# A nanobody against RNA polymerase subunit epsilon, one change at a time

The target was the epsilon subunit of DNA-directed RNA polymerase from Lactobacillaceae. The site on it combined a stretch of beta sheet with neighbouring helices and loops, presenting both charged and nonpolar side chains.

Target sequence: MIYKVLYQPNPQENPKRESTKSLYLNANTEAEVRDLIRDNTSYTVEYIQPLAGKHLEFEQKEPGFKITEFK

Starting nanobody sequence: QVQLVESGGGMVQPGGSLRLSCAASGFTISDHPMAWVRRAPGKGPEWVSTILGERSLAYYADSVKGRFTISRDNAKNTLYLQMNSLKPEDTALYYCARDDHFSPYDPLYGLSYWGQGTQVTVSS

Backbone model:
Amino acid sequence: MIYKVLYQPNPQENPKRESTKSLYLNANTEAEVRDLIRDNTSYTVEYIQPLAGKHLEFEQKEPGFKITEFK
Amino acid sequence: QVQLVESGGGMVQPGGSLRLSCAASGFTISDHPMAWVRRAPGKGPEWVSTILGERSLAYYADSVKGRFTISRDNAKNTLYLQMNSLKPEDTALYYCARDDHFSPYDPLYGLSYWGQGTQVTVSS
Repeated sequence: MIYKVLYQPNPQENPKRESTKSLYLNANTEAEVRDLIRDNTSYTVEYIQPLAGKHLEFEQKEPGFKITEFK
Repeated sequence: QVQLVESGGGMVQPGGSLRLSCAASGFTISDHPMAWVRRAPGKGPEWVSTILGERSLAYYADSVKGRFTISRDNAKNTLYLQMNSLKPEDTALYYCARDDHFSPYDPLYGLSYWGQGTQVTVSS
């Protein structure tokens, strides 16, 4: 399942709308998404949303859409 | 059948307060970033505030910071905007909207569903 994650990339700065970023992950659960972010980044998660159906199709058509993979 | 219905607008004197409500149906309001947007007479839309789910984070336009508070009641599937210390320049039609594609560059970009708006008029 594809999840959209909104996050602050720098935990040392006050959150700003302009500094909020998106990434997209393939995972089985929201808990797995949180584990992936915690284990691979220092990001502060602001929002996690499962994407499906027409909303997923809408997001996939946006320029620059890609699935993030952690190694 | 996503539907958003705003209410709570009215006339108020400068310095007064109003609380706007936005009843959502067809989706669960906590599953999406939600925004308030206003349109003053003769002007284009102006982003006012956005609420995200995690840690109840909210962002505000500089023009309303410290005076307006966005919130939601998930049990009622309802978004709120508490507006304090109102000024004549706050006079506008206020819309709630669902954000389907957050953009750090344009807060209006991903707003896919809008209500019909509720009028706020601040006048002495």

Every structure and outcome here was computed, and nothing was measured. Residues are numbered sequentially along each chain, without an antibody numbering scheme.

The nanobody's three binding loops shared the site. CDR1 lay against target Y47 and Q49, CDR2 reached target E46 and P15 to R17, and CDR3 spanned from target R17 to the region around H55, F58, E59 and E62. Each step made one change to the running best, initially the starting design.

## Step 1: D100Y

Binder D100, in CDR3, rested against target H55 and made backbone hydrogen bonds to target K4 and H55. The prediction for D100Y was reduced affinity. The variant had no reliable placement on the target, so its contacts could not be read. Tyrosine's bulk or the loss of negative charge may have been responsible.

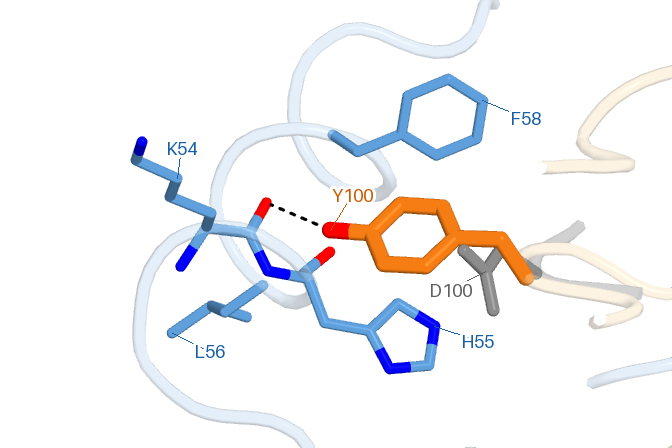
D100Y with target K54, H55, L56 and F58, showing the old side chain in gray, the new one in orange and target residues in blue. In every panel, a dashed line is a polar contact in that particular model; the text follows the consensus of the predictions, so the two can differ.

## Step 2: P33G

Binder P33, in CDR1, lay against the ring of target Y47. Taken alone, P33G was predicted to bind less tightly than the running best. Its position on the target was uncertain. Glycine has no side chain and frees the backbone, so it plausibly cost both packing and loop order.

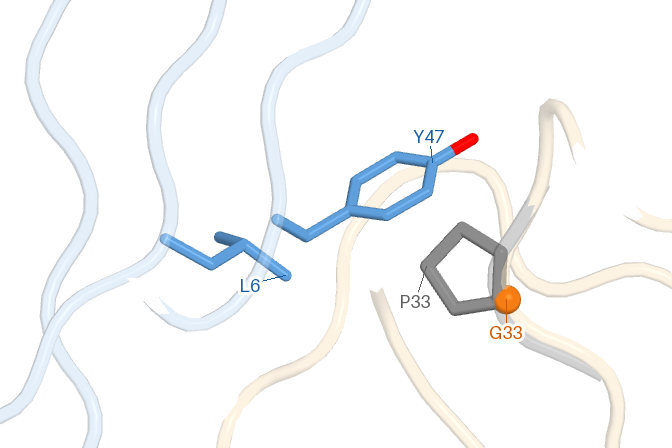
P33G, with the variant laid onto the earlier design's pose, beside target L6 and Y47.

## Step 3: Y109E

Binder Y109, in CDR3, leaned on target E62 and hydrogen-bonded to it. With Y109E, the binder was expected to engage the target less readily. No dependable arrangement emerged, but placing one glutamate near another probably introduced repulsion.

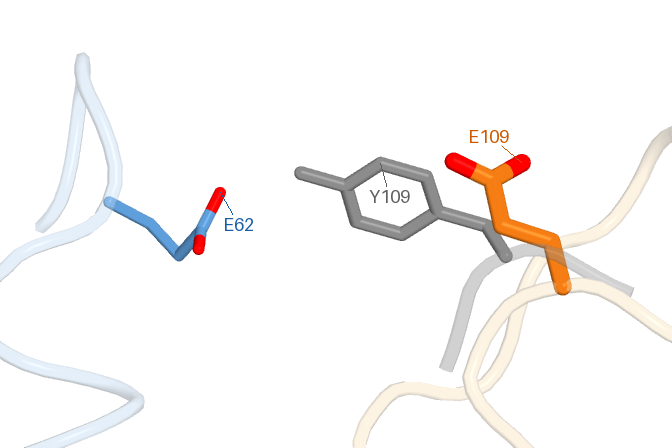
Y109E beside target E62.

## Step 4: P104S

Binder P104, in CDR3, touched target E18 and made a backbone hydrogen bond to target R17. In this model, P104S appeared to leave the binder better at binding, and it was carried forward.

Serine kept both contacts and added a hydrogen bond to the backbone of target T20. Proline's side chain cannot form such a bond, which may explain the gain. Elsewhere, binder H101 gained packing and a hydrogen bond with target H55, binder D100 replaced D31 and H32 in bonding to target Q49, and binder L52 left target L6.

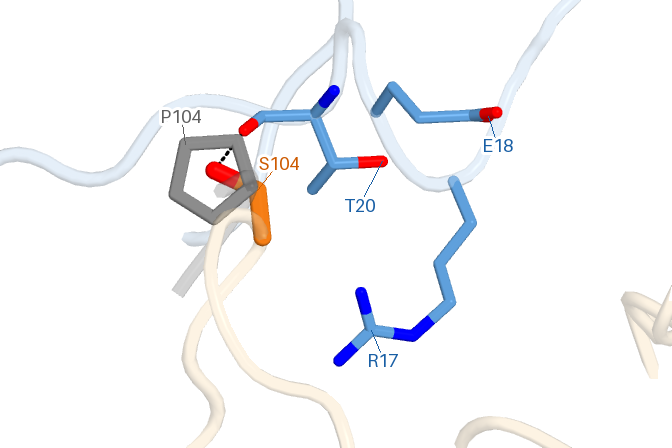
P104S with target R17, E18 and T20.

## Step 5: H101T

Binder H101, in CDR3, sat against target H55, F58 and E59, hydrogen-bonding to H55 and E59. H101T was computed to be strongly affinity-reducing. The variant could not be placed with confidence. Threonine was probably too short to replace a ring that both packed and bonded along this helix.

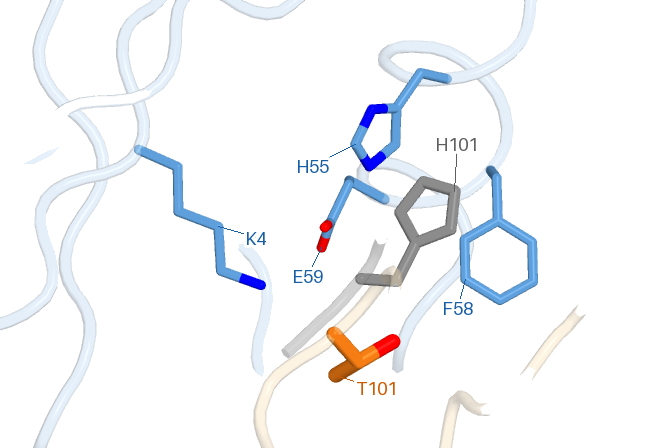
H101T with target K4, H55, F58 and E59.

## Step 6: S103D

Binder S103, in CDR3, made a backbone hydrogen bond to target R17. On its own, S103D was expected to bind less tightly than the running best.

Aspartate kept that bond but formed no salt bridge with the arginine. Binder D100 and H101 lost hydrogen bonds to target Q49 and H55, respectively, although binder H32 gained one to target Y47. The unpaired charge may have unsettled CDR3.

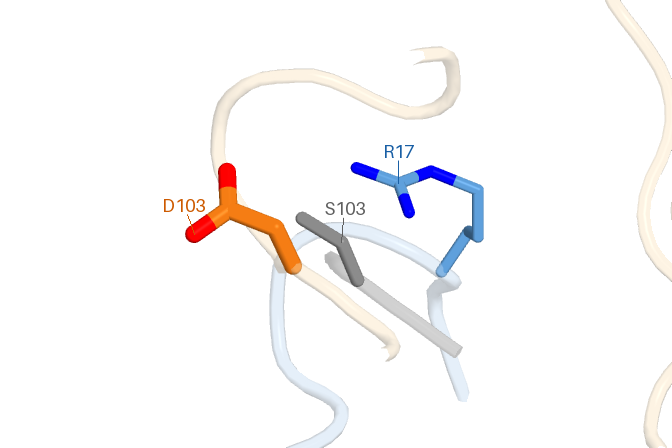
S103D beside target R17.

## Step 7: D31N

Binder D31, in CDR1, made a backbone hydrogen bond to target Y47. Carrying D31N, the binder was predicted to bind about as before, and the change was not kept. Asparagine preserved the bond, suggesting that the side chain's charge mattered little to this backbone contact.

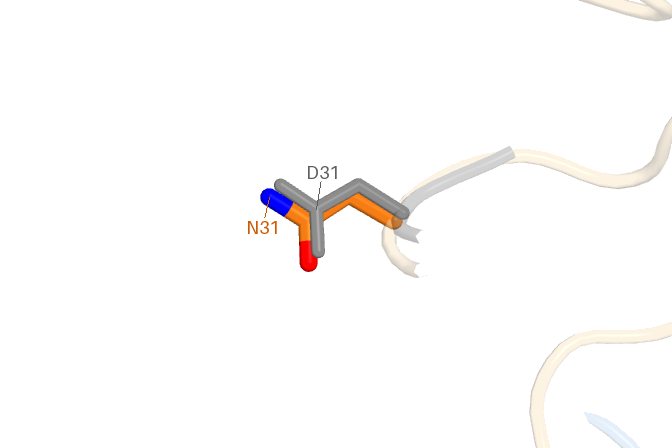
D31N, with no target residue close enough to be drawn.

## Step 8: H32Y

Binder H32, in CDR1, by now only grazed target Y47. In this model, H32Y appeared to make the binder worse at binding. There was no trustworthy complex to explain why. The larger ring may have disturbed the shape of CDR1.

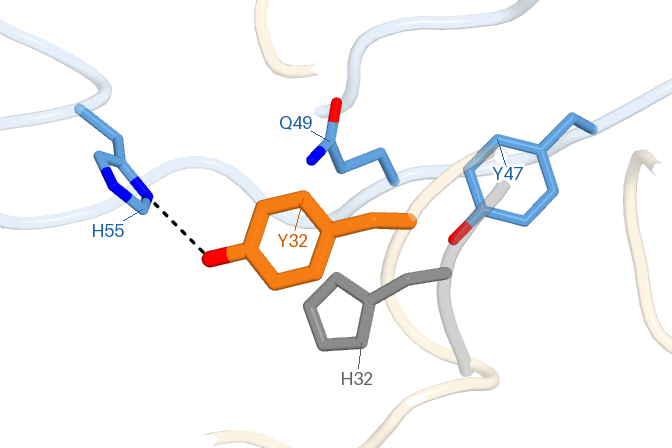
H32Y with target Y47, Q49 and H55.

## Step 9: P33V

Binder P33 still rested on target Y47. The prediction for P33V was enhanced affinity, and the change joined P104S in the running best.

Valine kept that contact. Binder L52 gained packing against target L6 and Y47, and binder D31 regained its backbone bond to target Q49. Meanwhile, binder D100 lost its bond to Q49, and binder H101 left target H55. Valine's branched, nonpolar side chain may have fitted the sheet better than proline while supplying the surface that glycine lacked.

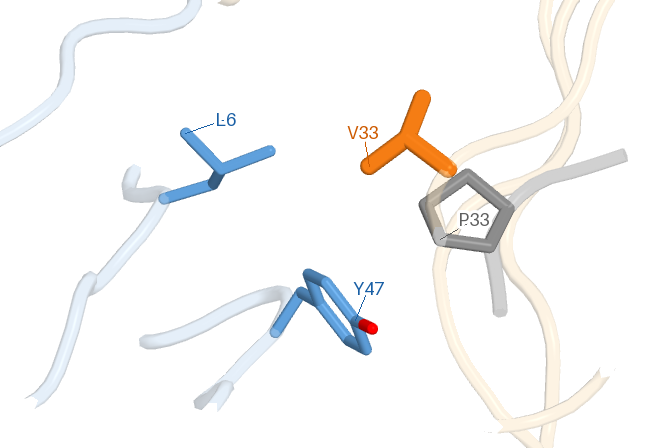
P33V with target L6 and Y47.

## Step 10: L57F

Binder L57, in CDR2, lay against target E46. Taken alone, L57F was modelled as binding less tightly than the running best. Phenylalanine found no additional partner, while binder S104 lost its bond to the target T20 backbone and touched target E18 instead. The rigid ring may have shifted how the binder sat.

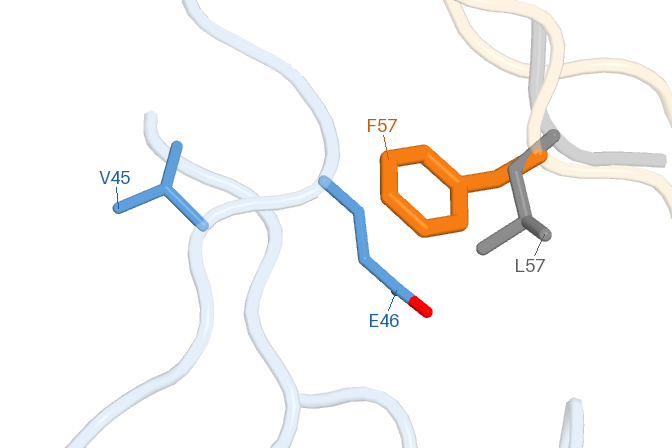
L57F with target V45 and E46.

## Step 11: D100R

Binder D100 now met target H55 through packing and a backbone hydrogen bond. With D100R, the binder was predicted to bind less readily.

Arginine kept those contacts and also reached target F58, while binder L52 lost touch with target Y47. Like tyrosine earlier, it added bulk and removed a negative charge, so this position seemed to prefer something small or acidic.

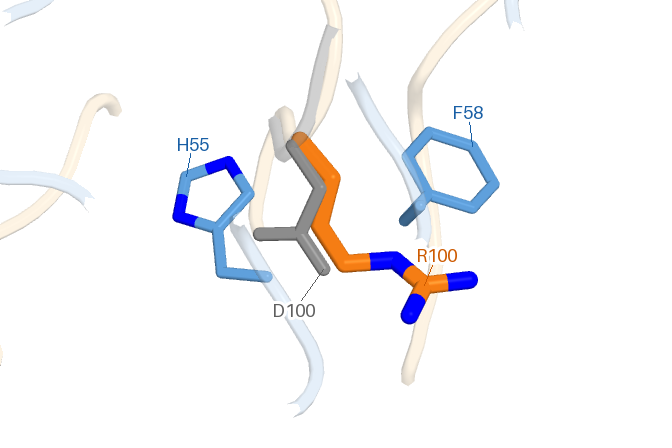
D100R with target H55 and F58.

## Step 12: F102M

Binder F102, in CDR3, nestled among target L6, R17 and T20. In this model, F102M appeared to leave the binder worse at binding. Methionine still touched R17 and T20 but no longer L6. A slim, flexible chain probably filled this space less well than a broad ring.

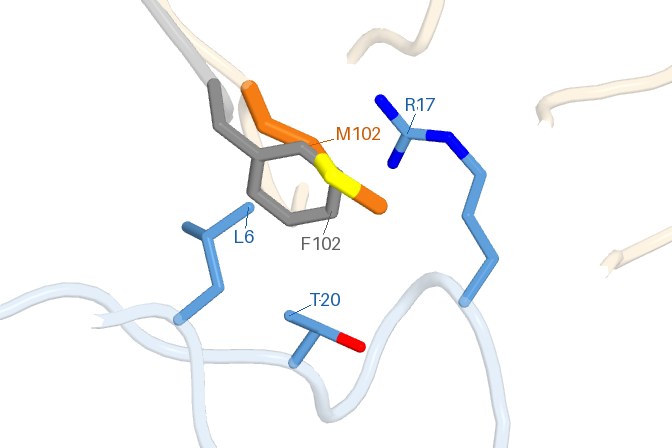
F102M with target L6, R17 and T20.

## Step 13: H101F

Binder H101 at this stage touched target E59 and E62 and hydrogen-bonded to E59. The prediction for H101F was a large loss of affinity.

Phenylalanine lay against target H55 and F58 instead, without the hydrogen bond, and binder D31, L52 and Y109 also lost contacts. Together with H101T, this suggested that neither a polar group nor a ring sufficed alone, whereas histidine supplied both.

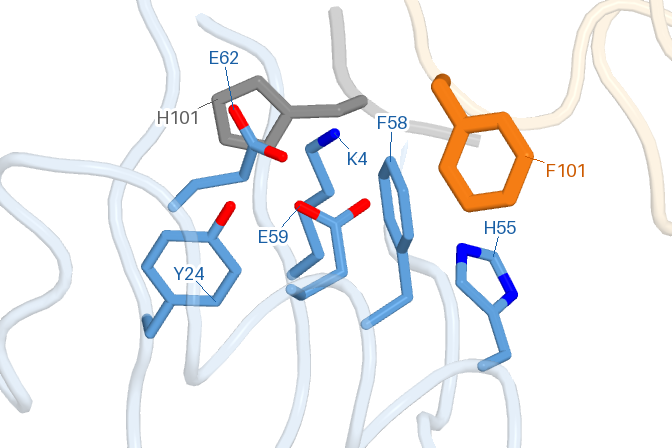
H101F with target K4, Y24, H55, F58, E59 and E62.

## Step 14: Y109E

Binder Y109 still touched and hydrogen-bonded to target E62, now in a design containing V33 and S104. As a single change, Y109E was expected to bind far less tightly than the running best.

Glutamate made no stable target contact. Binder H101 left target E62, and binder D31 and S104 lost their bonds to target Q49 and T20, respectively. Losing the ring and bringing like charges together could explain the result in both backgrounds.

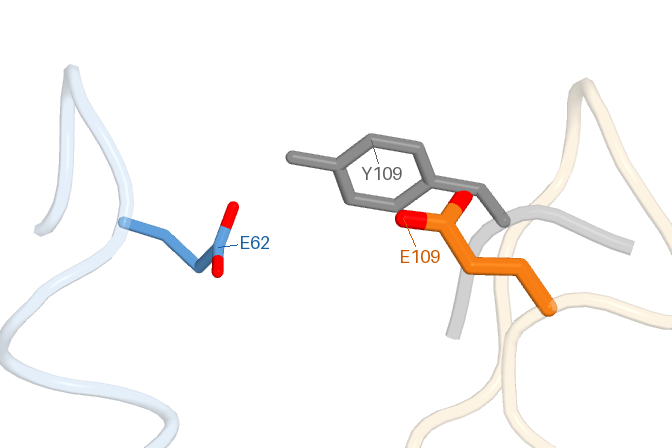
Y109E with target E62.

## Step 15: L52I

Binder L52, in CDR2, touched target L6, E46 and Y47. With L52I, the binder was computed to bind about as readily as before, and leucine stayed.

Isoleucine retained target E46 and Y47 but lost L6. Binder H101 shifted its packing from target E62 to H55, and binder D31 and D100 lost backbone bonds. The similar size and nonpolar character of the two isomers probably made the swap tolerable.

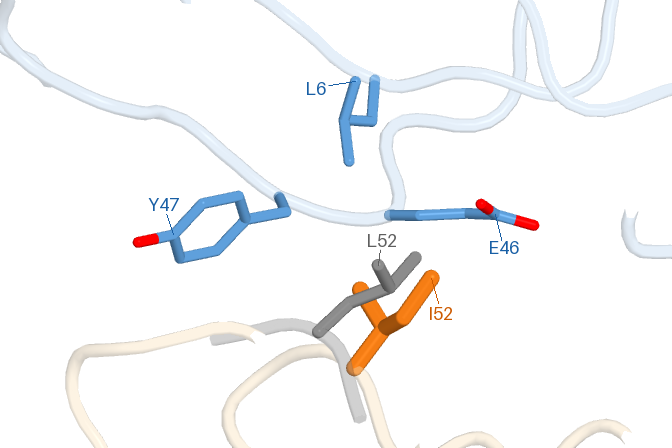
L52I with target L6, E46 and Y47.

## Step 16: Y59L

Binder Y59, in CDR2, hydrogen-bonded to target Q8 and E46 and lay against target P15, K16, R17 and E46. In this model, Y59L appeared to improve binding, and it entered the running best.

Leucine kept only the packing with target K16 and R17. However, binder R55 gained a salt bridge with target E46, binder T50 a hydrogen bond to target R17, and binder L57 a contact with target P15. Binder D31, L52 and D100 gave up some contacts. The smaller side chain may have let its CDR2 neighbours settle closer, outweighing the losses.

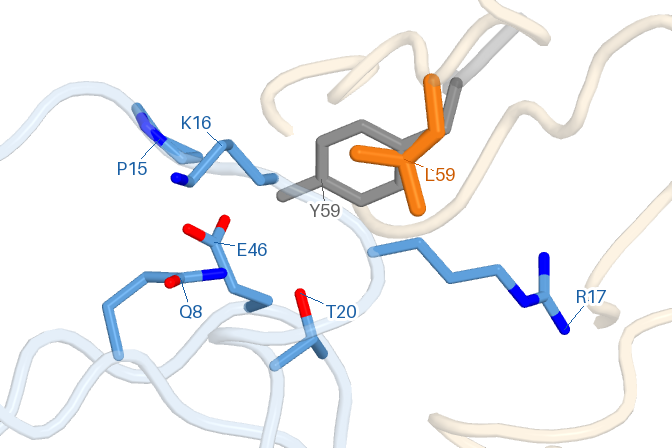
Y59L with target Q8, P15, K16, R17, T20 and E46.

## Step 17: V33P

Binder V33 lay against target Y47, and this change restored the original proline. V33P was predicted to be affinity-reducing.

Proline also touched Y47, while binder E54 gained a backbone-to-backbone bond with target E46 and binder R55 reached target T44. These contacts did not explain the result, but it agreed with the earlier preference for valine.

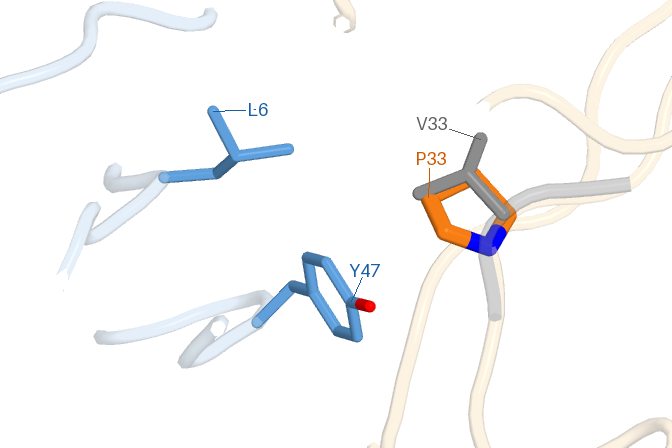
V33P with target L6 and Y47.

## Step 18: L57Y

Binder L57 now touched both target P15 and E46. Taken alone, L57Y was predicted to bind much less tightly than the running best.

Tyrosine kept only E46, binder L59 took over the contact with target P15, and the salt bridge between binder R55 and target E46 disappeared. As with phenylalanine, an aromatic ring here seemed to disturb contacts made by other residues.

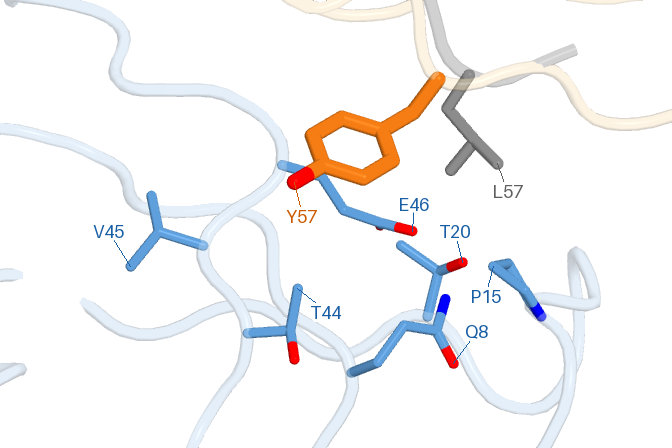
L57Y with target Q8, P15, T20, T44, V45 and E46.

## The final design: P33V, Y59L and P104S

The overall best design carried P33V, Y59L and P104S, one change in each binding loop. It was predicted to bind far better than the start, and its interface was modelled with confidence.

Final nanobody sequence: QVQLVESGGGMVQPGGSLRLSCAASGFTISDHVMAWVRRAPGKGPEWVSTILGERSLALYADSVKGRFTISRDNAKNTLYLQMNSLKPEDTALYYCARDDHFSSYDPLYGLSYWGQGTQVTVSS

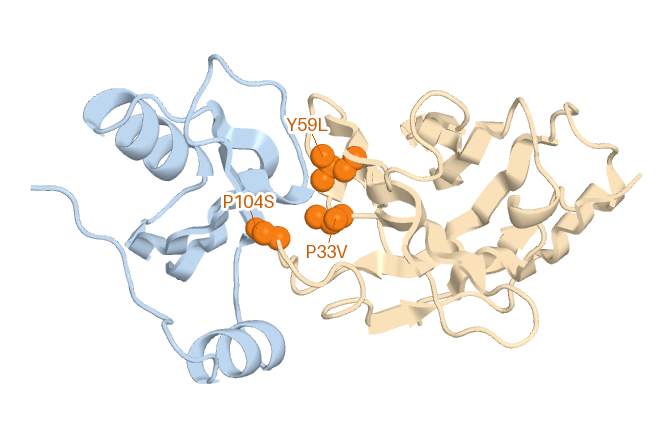
The whole final complex, with the target in pale blue, the binder in pale orange and the side chains changed by P33V, Y59L and P104S as orange spheres.

## What this target wanted from a binder

In CDR3, the predictions favored histidine at 101 to pack and bond with target E59, phenylalanine at 102 to cover target L6, R17 and T20, and tyrosine at 109 to meet target E62. They also favored aspartate at 100 beside target H55, serine at 103 beside target R17, and serine at 104 to reach the target T20 backbone.

In CDR1 and CDR2, they favored moderately sized aliphatic side chains: valine at 33 against target Y47, leucine or isoleucine at 52, and leucine at 57 and 59. In the final model, binder R55 formed a salt bridge with target E46, while target R17 was surrounded by binder residues including W47, T50, P107 and a salt-bridging D99. Those five binder positions were never varied, so their individual importance remained unknown.

The predictions disfavored aromatic rings at binder position 57, tyrosine at 32 or 59, glycine or proline at 33, large residues at 100, and new negative charges at 103 or 109. The largest predicted losses came from replacing binder H101, placing glutamate at 109 opposite target E62, and putting tyrosine at 57.